Mutating a minibinder against an Actinomycetota peptidase

The target is a peptidase from Actinomycetota, possibly a single domain of it: MINLALDHVPYESCGLFAGPPGSMYVDTFFPIENVAPPERRREIYTLDGVGQLDAEKSADAAGSSILGVMHSHTHTLAYPSPTDVADAARFDEFGVWVFLIVSLEHPEPYMRAFRIRDAVIKEVPVAVEPG

The starting binder is: MLRDLPPPIQEALREDAREAGGEIEDVFLVPRRGRGLYAVMIVYVPPDYRLFVYIVDPEAGSPRMIADVPIDEEEAESFRRRYR

The two are predicted to dock like this:
């Protein structure tokens, strides 16, 4: 179970989220620019590496840990894409990140959360707490 | 290996394993970009496992935990193959 304790859940943003180490309690979100080619931004996200490094430094300074990454799928289900699986292999060396994926396919946004290890996708339950 | 860490760090890891109710099965030391290393610890907590990840600086007296997550047996074996 991952618990979102954000003042505003940023359904249309992408970025990294953080909270106390060893917890599944999210209290901070670091928006990061999607640097994917413009024609692909509705389908994929590629995080700005400088922004990612800055978020990691900020979390470390606050005594927090990056717990995972959030992004949205404009036209598809809230489920990891092949790009997400590749990103996990590239950036989540120990397979400990939670991938929060928001689907904007329908008028009401919905989200699902996953861990991805060795291309194996396992869902993690999500709870959203009032801020 | 656990014994390759400074004794205070070893004890901190053993305490975390005890608090999780499990037995340490593996500790891998993985180089970290910049300074220090990661300690990756697999703890058997029947019927499952837990994965702990720590940052360990050479000069620090205590480890900094950055992850504590459940894993299953297949995932534990995958880590062993990767970092053995």
């Amino acid at each position: 179970m991952i618990n979102l304790a954000l003042d505003h859940v940023p359904y249309e943003s992408c970025g990294l989220f953080a909270g106390p180490p060893g917890s599944m309690y999210v209290d901070t979100f670091f928006p990061i620019e999607n640097v994917a080619p413009p024609e692909r931004r509705r389908e994929i996200y590629t995080l700005d590496g400088v922004g990612q490094l800055d978020a990691e430094k900020s979390a470390d300074a606050a005594g927090s840990s990056i717990l995972g990454v959030m992004h949205s799928h404009t036209h598809t289900l809230a489920y990891p894409s092949p790009t997400d699986v590749a990103d996990a292999a590239r950036f989540d060396e120990f397979g400990v990140w939670v991938f929060l994926i928001v689907s904007l396919e329908h008028p009401e946004p919905y989200m699902r959360a996953f861990r991805i290890r060795d291309a194996v996708i396992k869902e993690v339950p999500v709870a959203v707490e009032p801020g | 290996m656990l014994r390759d860490l400074p004794p205070p760090i070893q004890e901190a890891l053993r305490e975390d394993a005890r608090e999780a109710g499990g037995e340490i099965e593996d500790v891998f030391l993985v180089p970290r970009r910049g300074r220090g290393l990661y300690a990756v610890m697999i703890v058997y907590v029947p019927p499952d496992y837990r994965l702990f990840v720590y940052i360990v600086d050479p000069e620090a007296g205590s480890p900094r935990m950055i992850a504590d997550v459940p894993i299953d047996e297949e995932e534990a074996e995958s880590f062993r193959r990767r970092y053995r």

Every structure and effect described here is a computer prediction, and no binding was measured.

Step 1 puts leucine in place of Phe79, in the binder's second helix. Affinity is expected to stay about the same. The phenylalanine rests against target Phe94, whereas leucine makes no lasting contact, so this ring pairing seems dispensable. The starting design remains the incumbent.

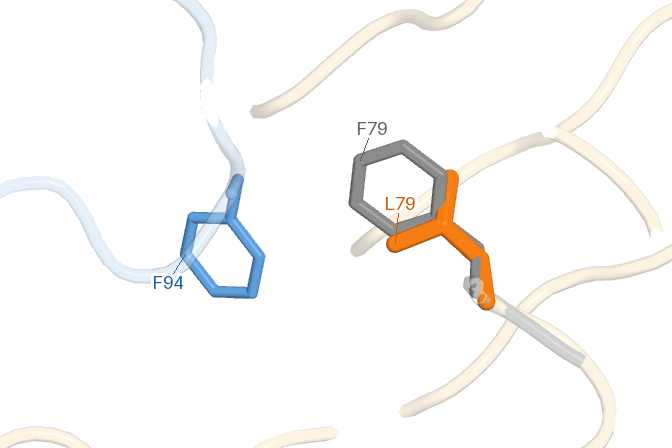
Leucine in place of binder Phe79 near target Phe94, with the old side chain gray, the new one orange and target residues blue. These views use one predicted model apiece and draw its polar contacts as dashes; the text goes by what most predictions agree on, which may be fewer bonds.

Step 2 tries tryptophan in place of Glu75, in the same helix, and is expected to enhance affinity. Glutamate forms salt bridges with target Arg117 and Lys122. Tryptophan instead lies against both, and against Gly95, Arg115 and Ile116, while binder Glu74 picks up a bridge to Lys122. Covering this surface with a broad ring probably outweighs the exposed charge pairs it replaces. Trp75 is carried forward.

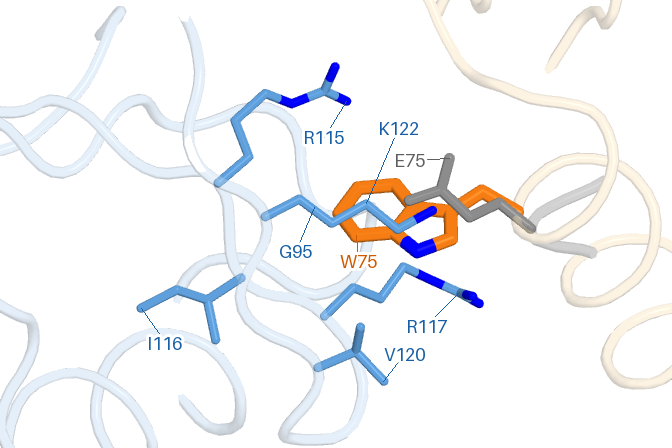
Tryptophan in place of binder Glu75, with target Gly95, Arg115, Ile116, Arg117, Val120 and Lys122.

Step 3 combines leucine in place of Met65, on the fourth strand, with leucine in place of Phe79. Together they are expected to enhance affinity. Both leucines only graze the target, where methionine met Pro21 and phenylalanine met Phe94 and Arg117. Elsewhere, binder Leu51 reaches target Phe94, Trp75 hydrogen bonds to the Phe94 backbone, and the backbone hydrogen bond from binder Pro70 moves from target Arg115 to Arg117. This resettling may explain the gain, but neither mutation can be credited alone, since Leu79's earlier trial lacked Trp75. Both join the incumbent.

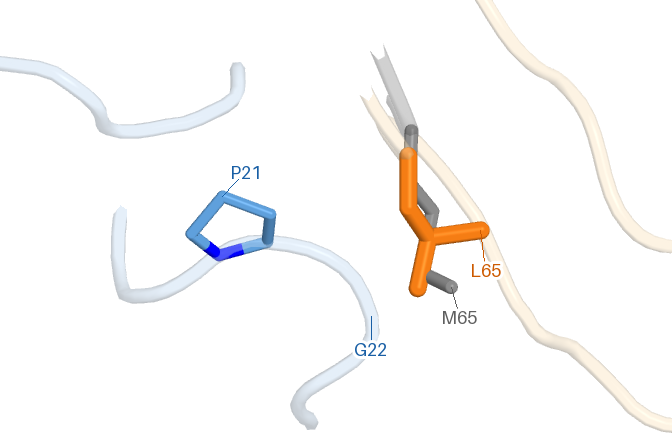
Leucine in place of binder Met65, with target Pro21 and Gly22.

Step 4 restores glutamate in place of binder Trp75. A large reduction in affinity is expected. The salt bridges to target Arg117 and Lys122 return, but the ring's contacts with Phe94, Gly95 and Asp118 go, including its backbone hydrogen bond. Charge pairing appears a poor substitute for that fit, and Trp75 stays.

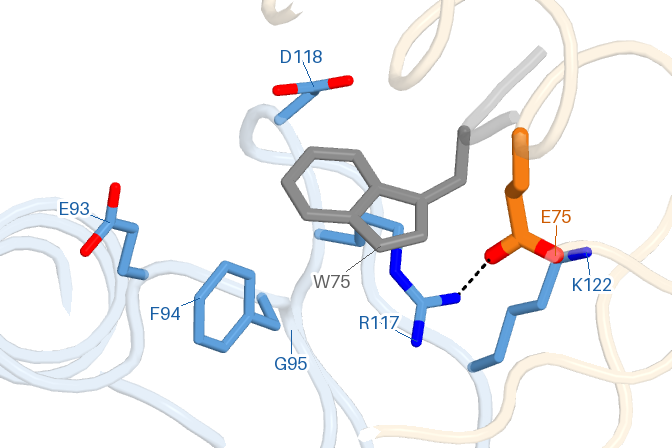
Glutamate in place of binder Trp75, with target Glu93, Phe94, Gly95, Arg117, Asp118 and Lys122.

Step 5 places tryptophan in place of Asp72, in the binder loop before the second helix, and is expected to reduce affinity. A salt bridge with target Lys122 becomes simple contact with the ring, and binder Trp75 shifts away from Phe94 toward Arg115 and Ile116. The lysine probably favors an acidic partner here. Asp72 is retained.

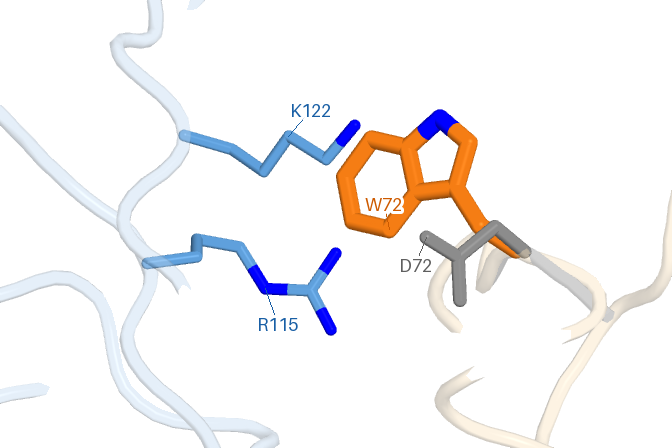
Tryptophan in place of binder Asp72, with target Arg115 and Lys122.

Step 6 introduces asparagine in place of Ile66, on the fourth strand. The prediction is enhanced affinity. Either residue hydrogen bonds through its backbone to target Ser65, so the contacts do not explain the gain. The design with Asn66 becomes the incumbent.

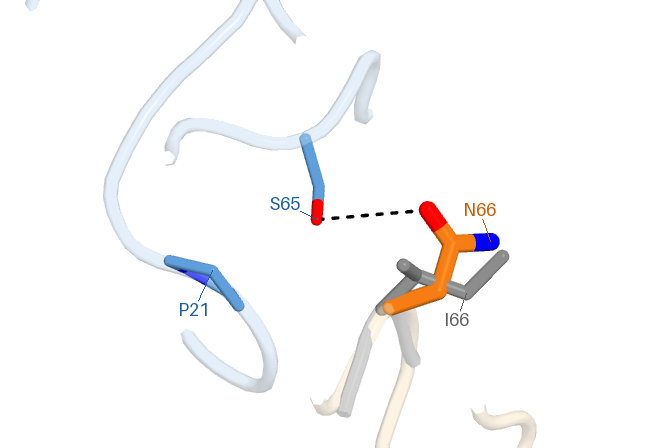
Asparagine in place of binder Ile66, with target Pro21 and Ser65.

In step 7, serine in place of the binder's neighboring Ala67 leaves expected affinity essentially unchanged. Both small side chains sit against target Val96, suggesting that the added hydroxyl is tolerated but offers little. Ala67 stays.

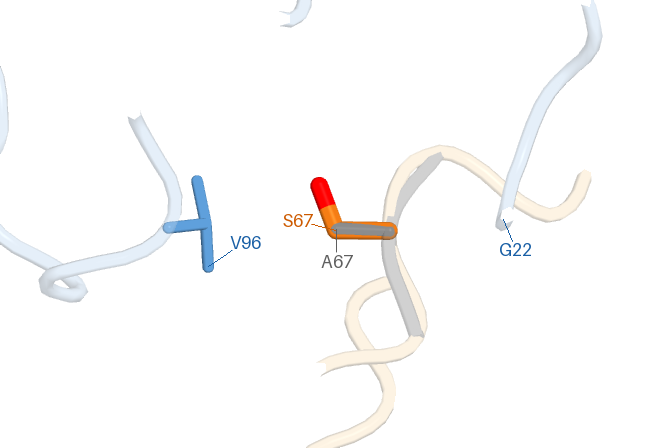
Serine in place of binder Ala67, with target Gly22 and Val96.

Step 8 tests tryptophan in place of Asp72 again, now alongside Asn66. It is expected to reduce affinity here too. The salt bridge to target Lys122 is lost, as are binder Arg32's bridge to Asp60 and binder Ile71's contact with Arg117. The repeat strengthens the case for an acid at this position, and the incumbent stands.

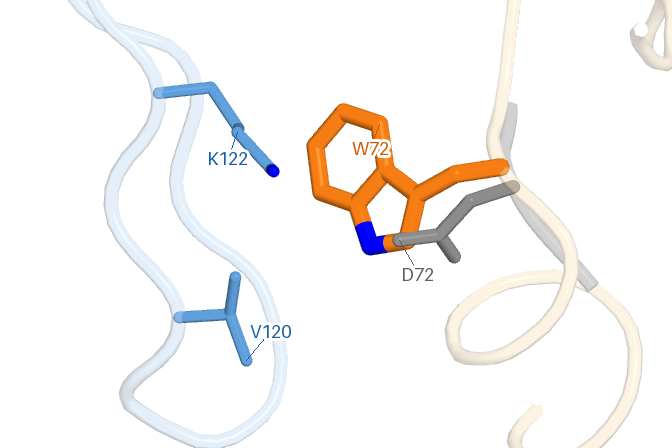
Tryptophan in place of binder Asp72, with target Val120 and Lys122.

Step 9 uses glutamine in place of Arg82, near the end of the second helix, and expected affinity falls. Arginine forms a salt bridge with target Asp118, while neutral glutamine hydrogen bonds to Arg117 instead. Binder Leu51 and Ile71 also lose touch with the target. A positive charge seems useful beside this acidic loop residue, and Arg82 is kept.

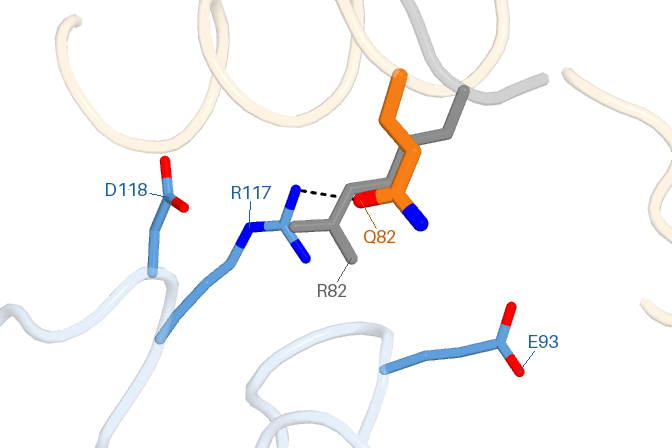
Glutamine in place of binder Arg82, with target Glu93, Arg117 and Asp118.

Step 10, arginine in place of Glu11 in the first helix, is expected to have little effect on affinity. Neither residue engages the target, which probably explains why reversing the charge matters so little. The mutation is not adopted.

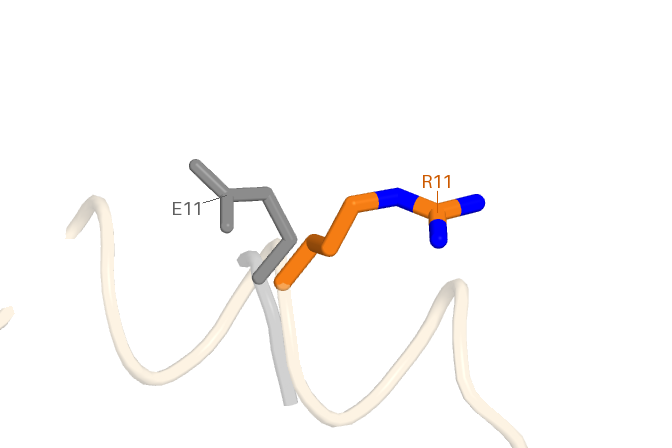
Arginine in place of binder Glu11, with no target residue near enough to draw.

Step 11 returns to glutamate in place of Trp75, this time with Asn66 present. Affinity is expected to drop. Salt bridges to target Arg117 and Lys122 again replace the ring's fit against Phe94 and Gly95, and binder Ile71 parts from Arg117. The preference for tryptophan holds in this background too, so the incumbent keeps it.

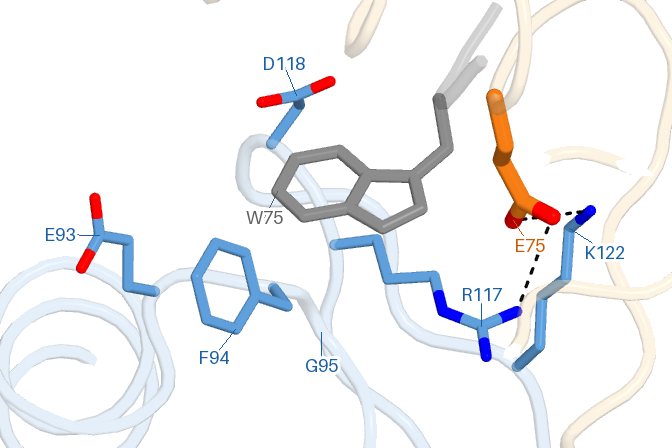
Glutamate in place of binder Trp75, with target Glu93, Phe94, Gly95, Arg117, Asp118 and Lys122.

Step 12 pairs arginine in place of Ser78 with tryptophan in place of Tyr83, both in the second helix. Expected affinity holds roughly level. Serine's hydrogen bond to target Asp118 becomes a salt bridge, and binder Arg82 switches from Asp118 to Glu93. Tryptophan loses tyrosine's hydrogen bond to Glu93 but lies against both Glu93 and Phe94. These exchanges may cancel out, and neither mutation is kept.

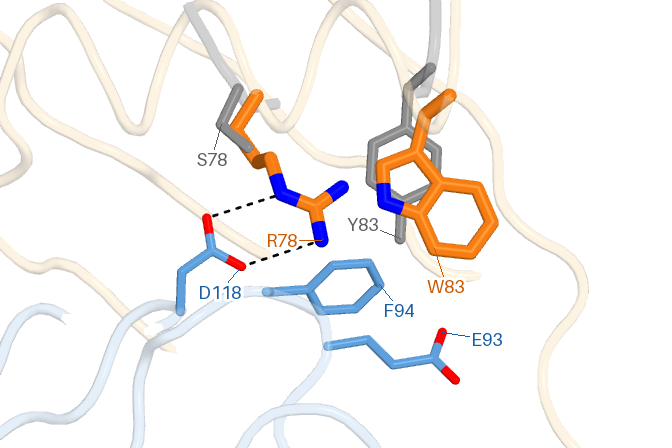
Arginine in place of binder Ser78 and tryptophan in place of Tyr83, with target Glu93, Phe94 and Asp118.

In step 13, valine in place of Ile55, on the third strand, brings no real change in expected affinity. Isoleucine only brushes target Asp60 and the shorter valine has no stable contact, so there seems little to lose. Ile55 remains.

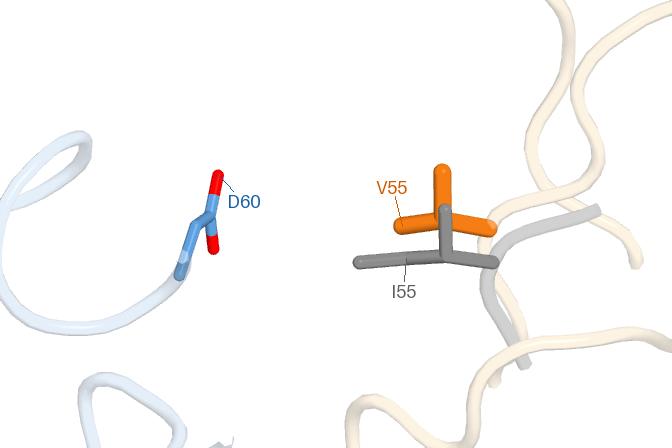
Valine in place of binder Ile55, with target Asp60.

Step 14 tries isoleucine in place of binder Leu65 and is expected to reduce affinity. Both contact target Pro21, leaving no obvious cause. Branching closer to the backbone may fit less well, but that is conjecture. The incumbent retains leucine.

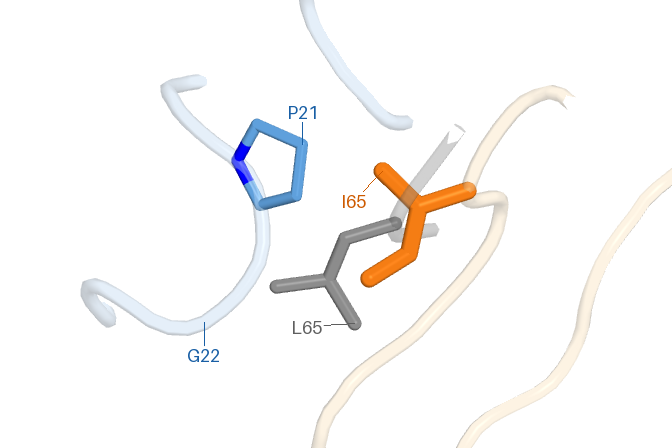
Isoleucine in place of binder Leu65, with target Pro21 and Gly22.

Step 15 combines leucine in place of Val69, on the fourth strand, with threonine in place of Tyr83. The pair is expected to reduce affinity sharply. Leucine keeps valine's contact with target Val96 but loses Arg115. Threonine preserves neither tyrosine's hydrogen bond to Glu93 nor its contact with Phe94. Binder Pro70 and Ile71 also disengage from Arg117. Either mutation could be responsible, and both are discarded.

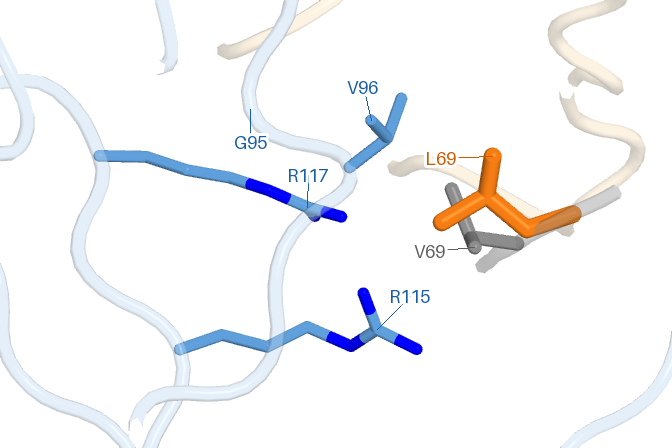
Leucine in place of binder Val69, with target Gly95, Val96, Arg115 and Arg117.

Step 16 puts glutamate in place of binder Asp72, with expected affinity about the same. The longer acid preserves the salt bridge to target Lys122, suggesting that charge matters more than length here. The incumbent is unchanged.

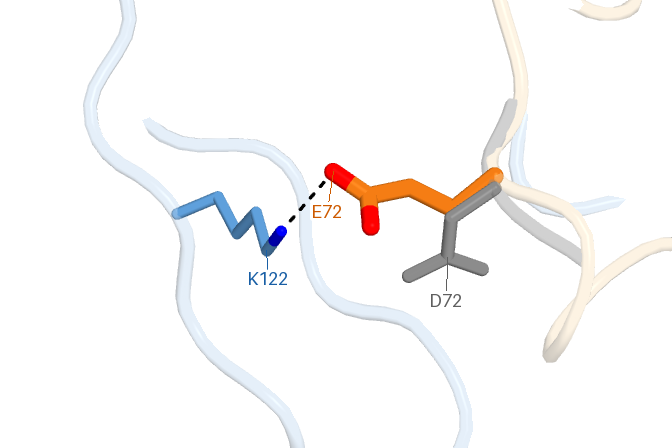
Glutamate in place of binder Asp72, with target Lys122.

The best design overall is the one from step 6, carrying Leu65, Asn66, Trp75 and Leu79. Its modelled interface is confident, and its expected affinity is far higher than the starting design's.

Its sequence is: MLRDLPPPIQEALREDAREAGGEIEDVFLVPRRGRGLYAVMIVYVPPDYRLFVYIVDPEAGSPRLNADVPIDEEWAESLRRRYR

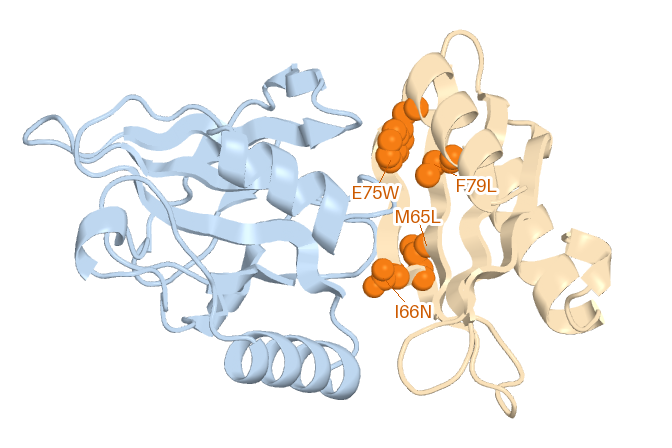
The final complex, with the target pale blue, the binder pale orange and side chains that differ from the start as orange spheres.

Against this target, the predictions favor a binder that surrounds Phe94 with nonpolar and aromatic side chains, here Val30, Tyr38, Val40, Leu51, Val53, Trp75 and Tyr83, though most were never varied. The clearest preference is for tryptophan over glutamate at binder position 75, spanning target Phe94, Gly95 and Arg117. The binder's fourth strand adds backbone hydrogen bonds to target Ser65 and Arg117. Along it, the predictions favor leucine over isoleucine at 65 and asparagine over isoleucine at 66, and accept alanine or serine at 67.

Around that core, they favor complementary charges: an acid at binder position 72 for target Lys122, and arginine at 82 near Asp118 and Glu93. They argue against tryptophan at 72, glutamine at 82, and leucine at 69 combined with threonine at 83.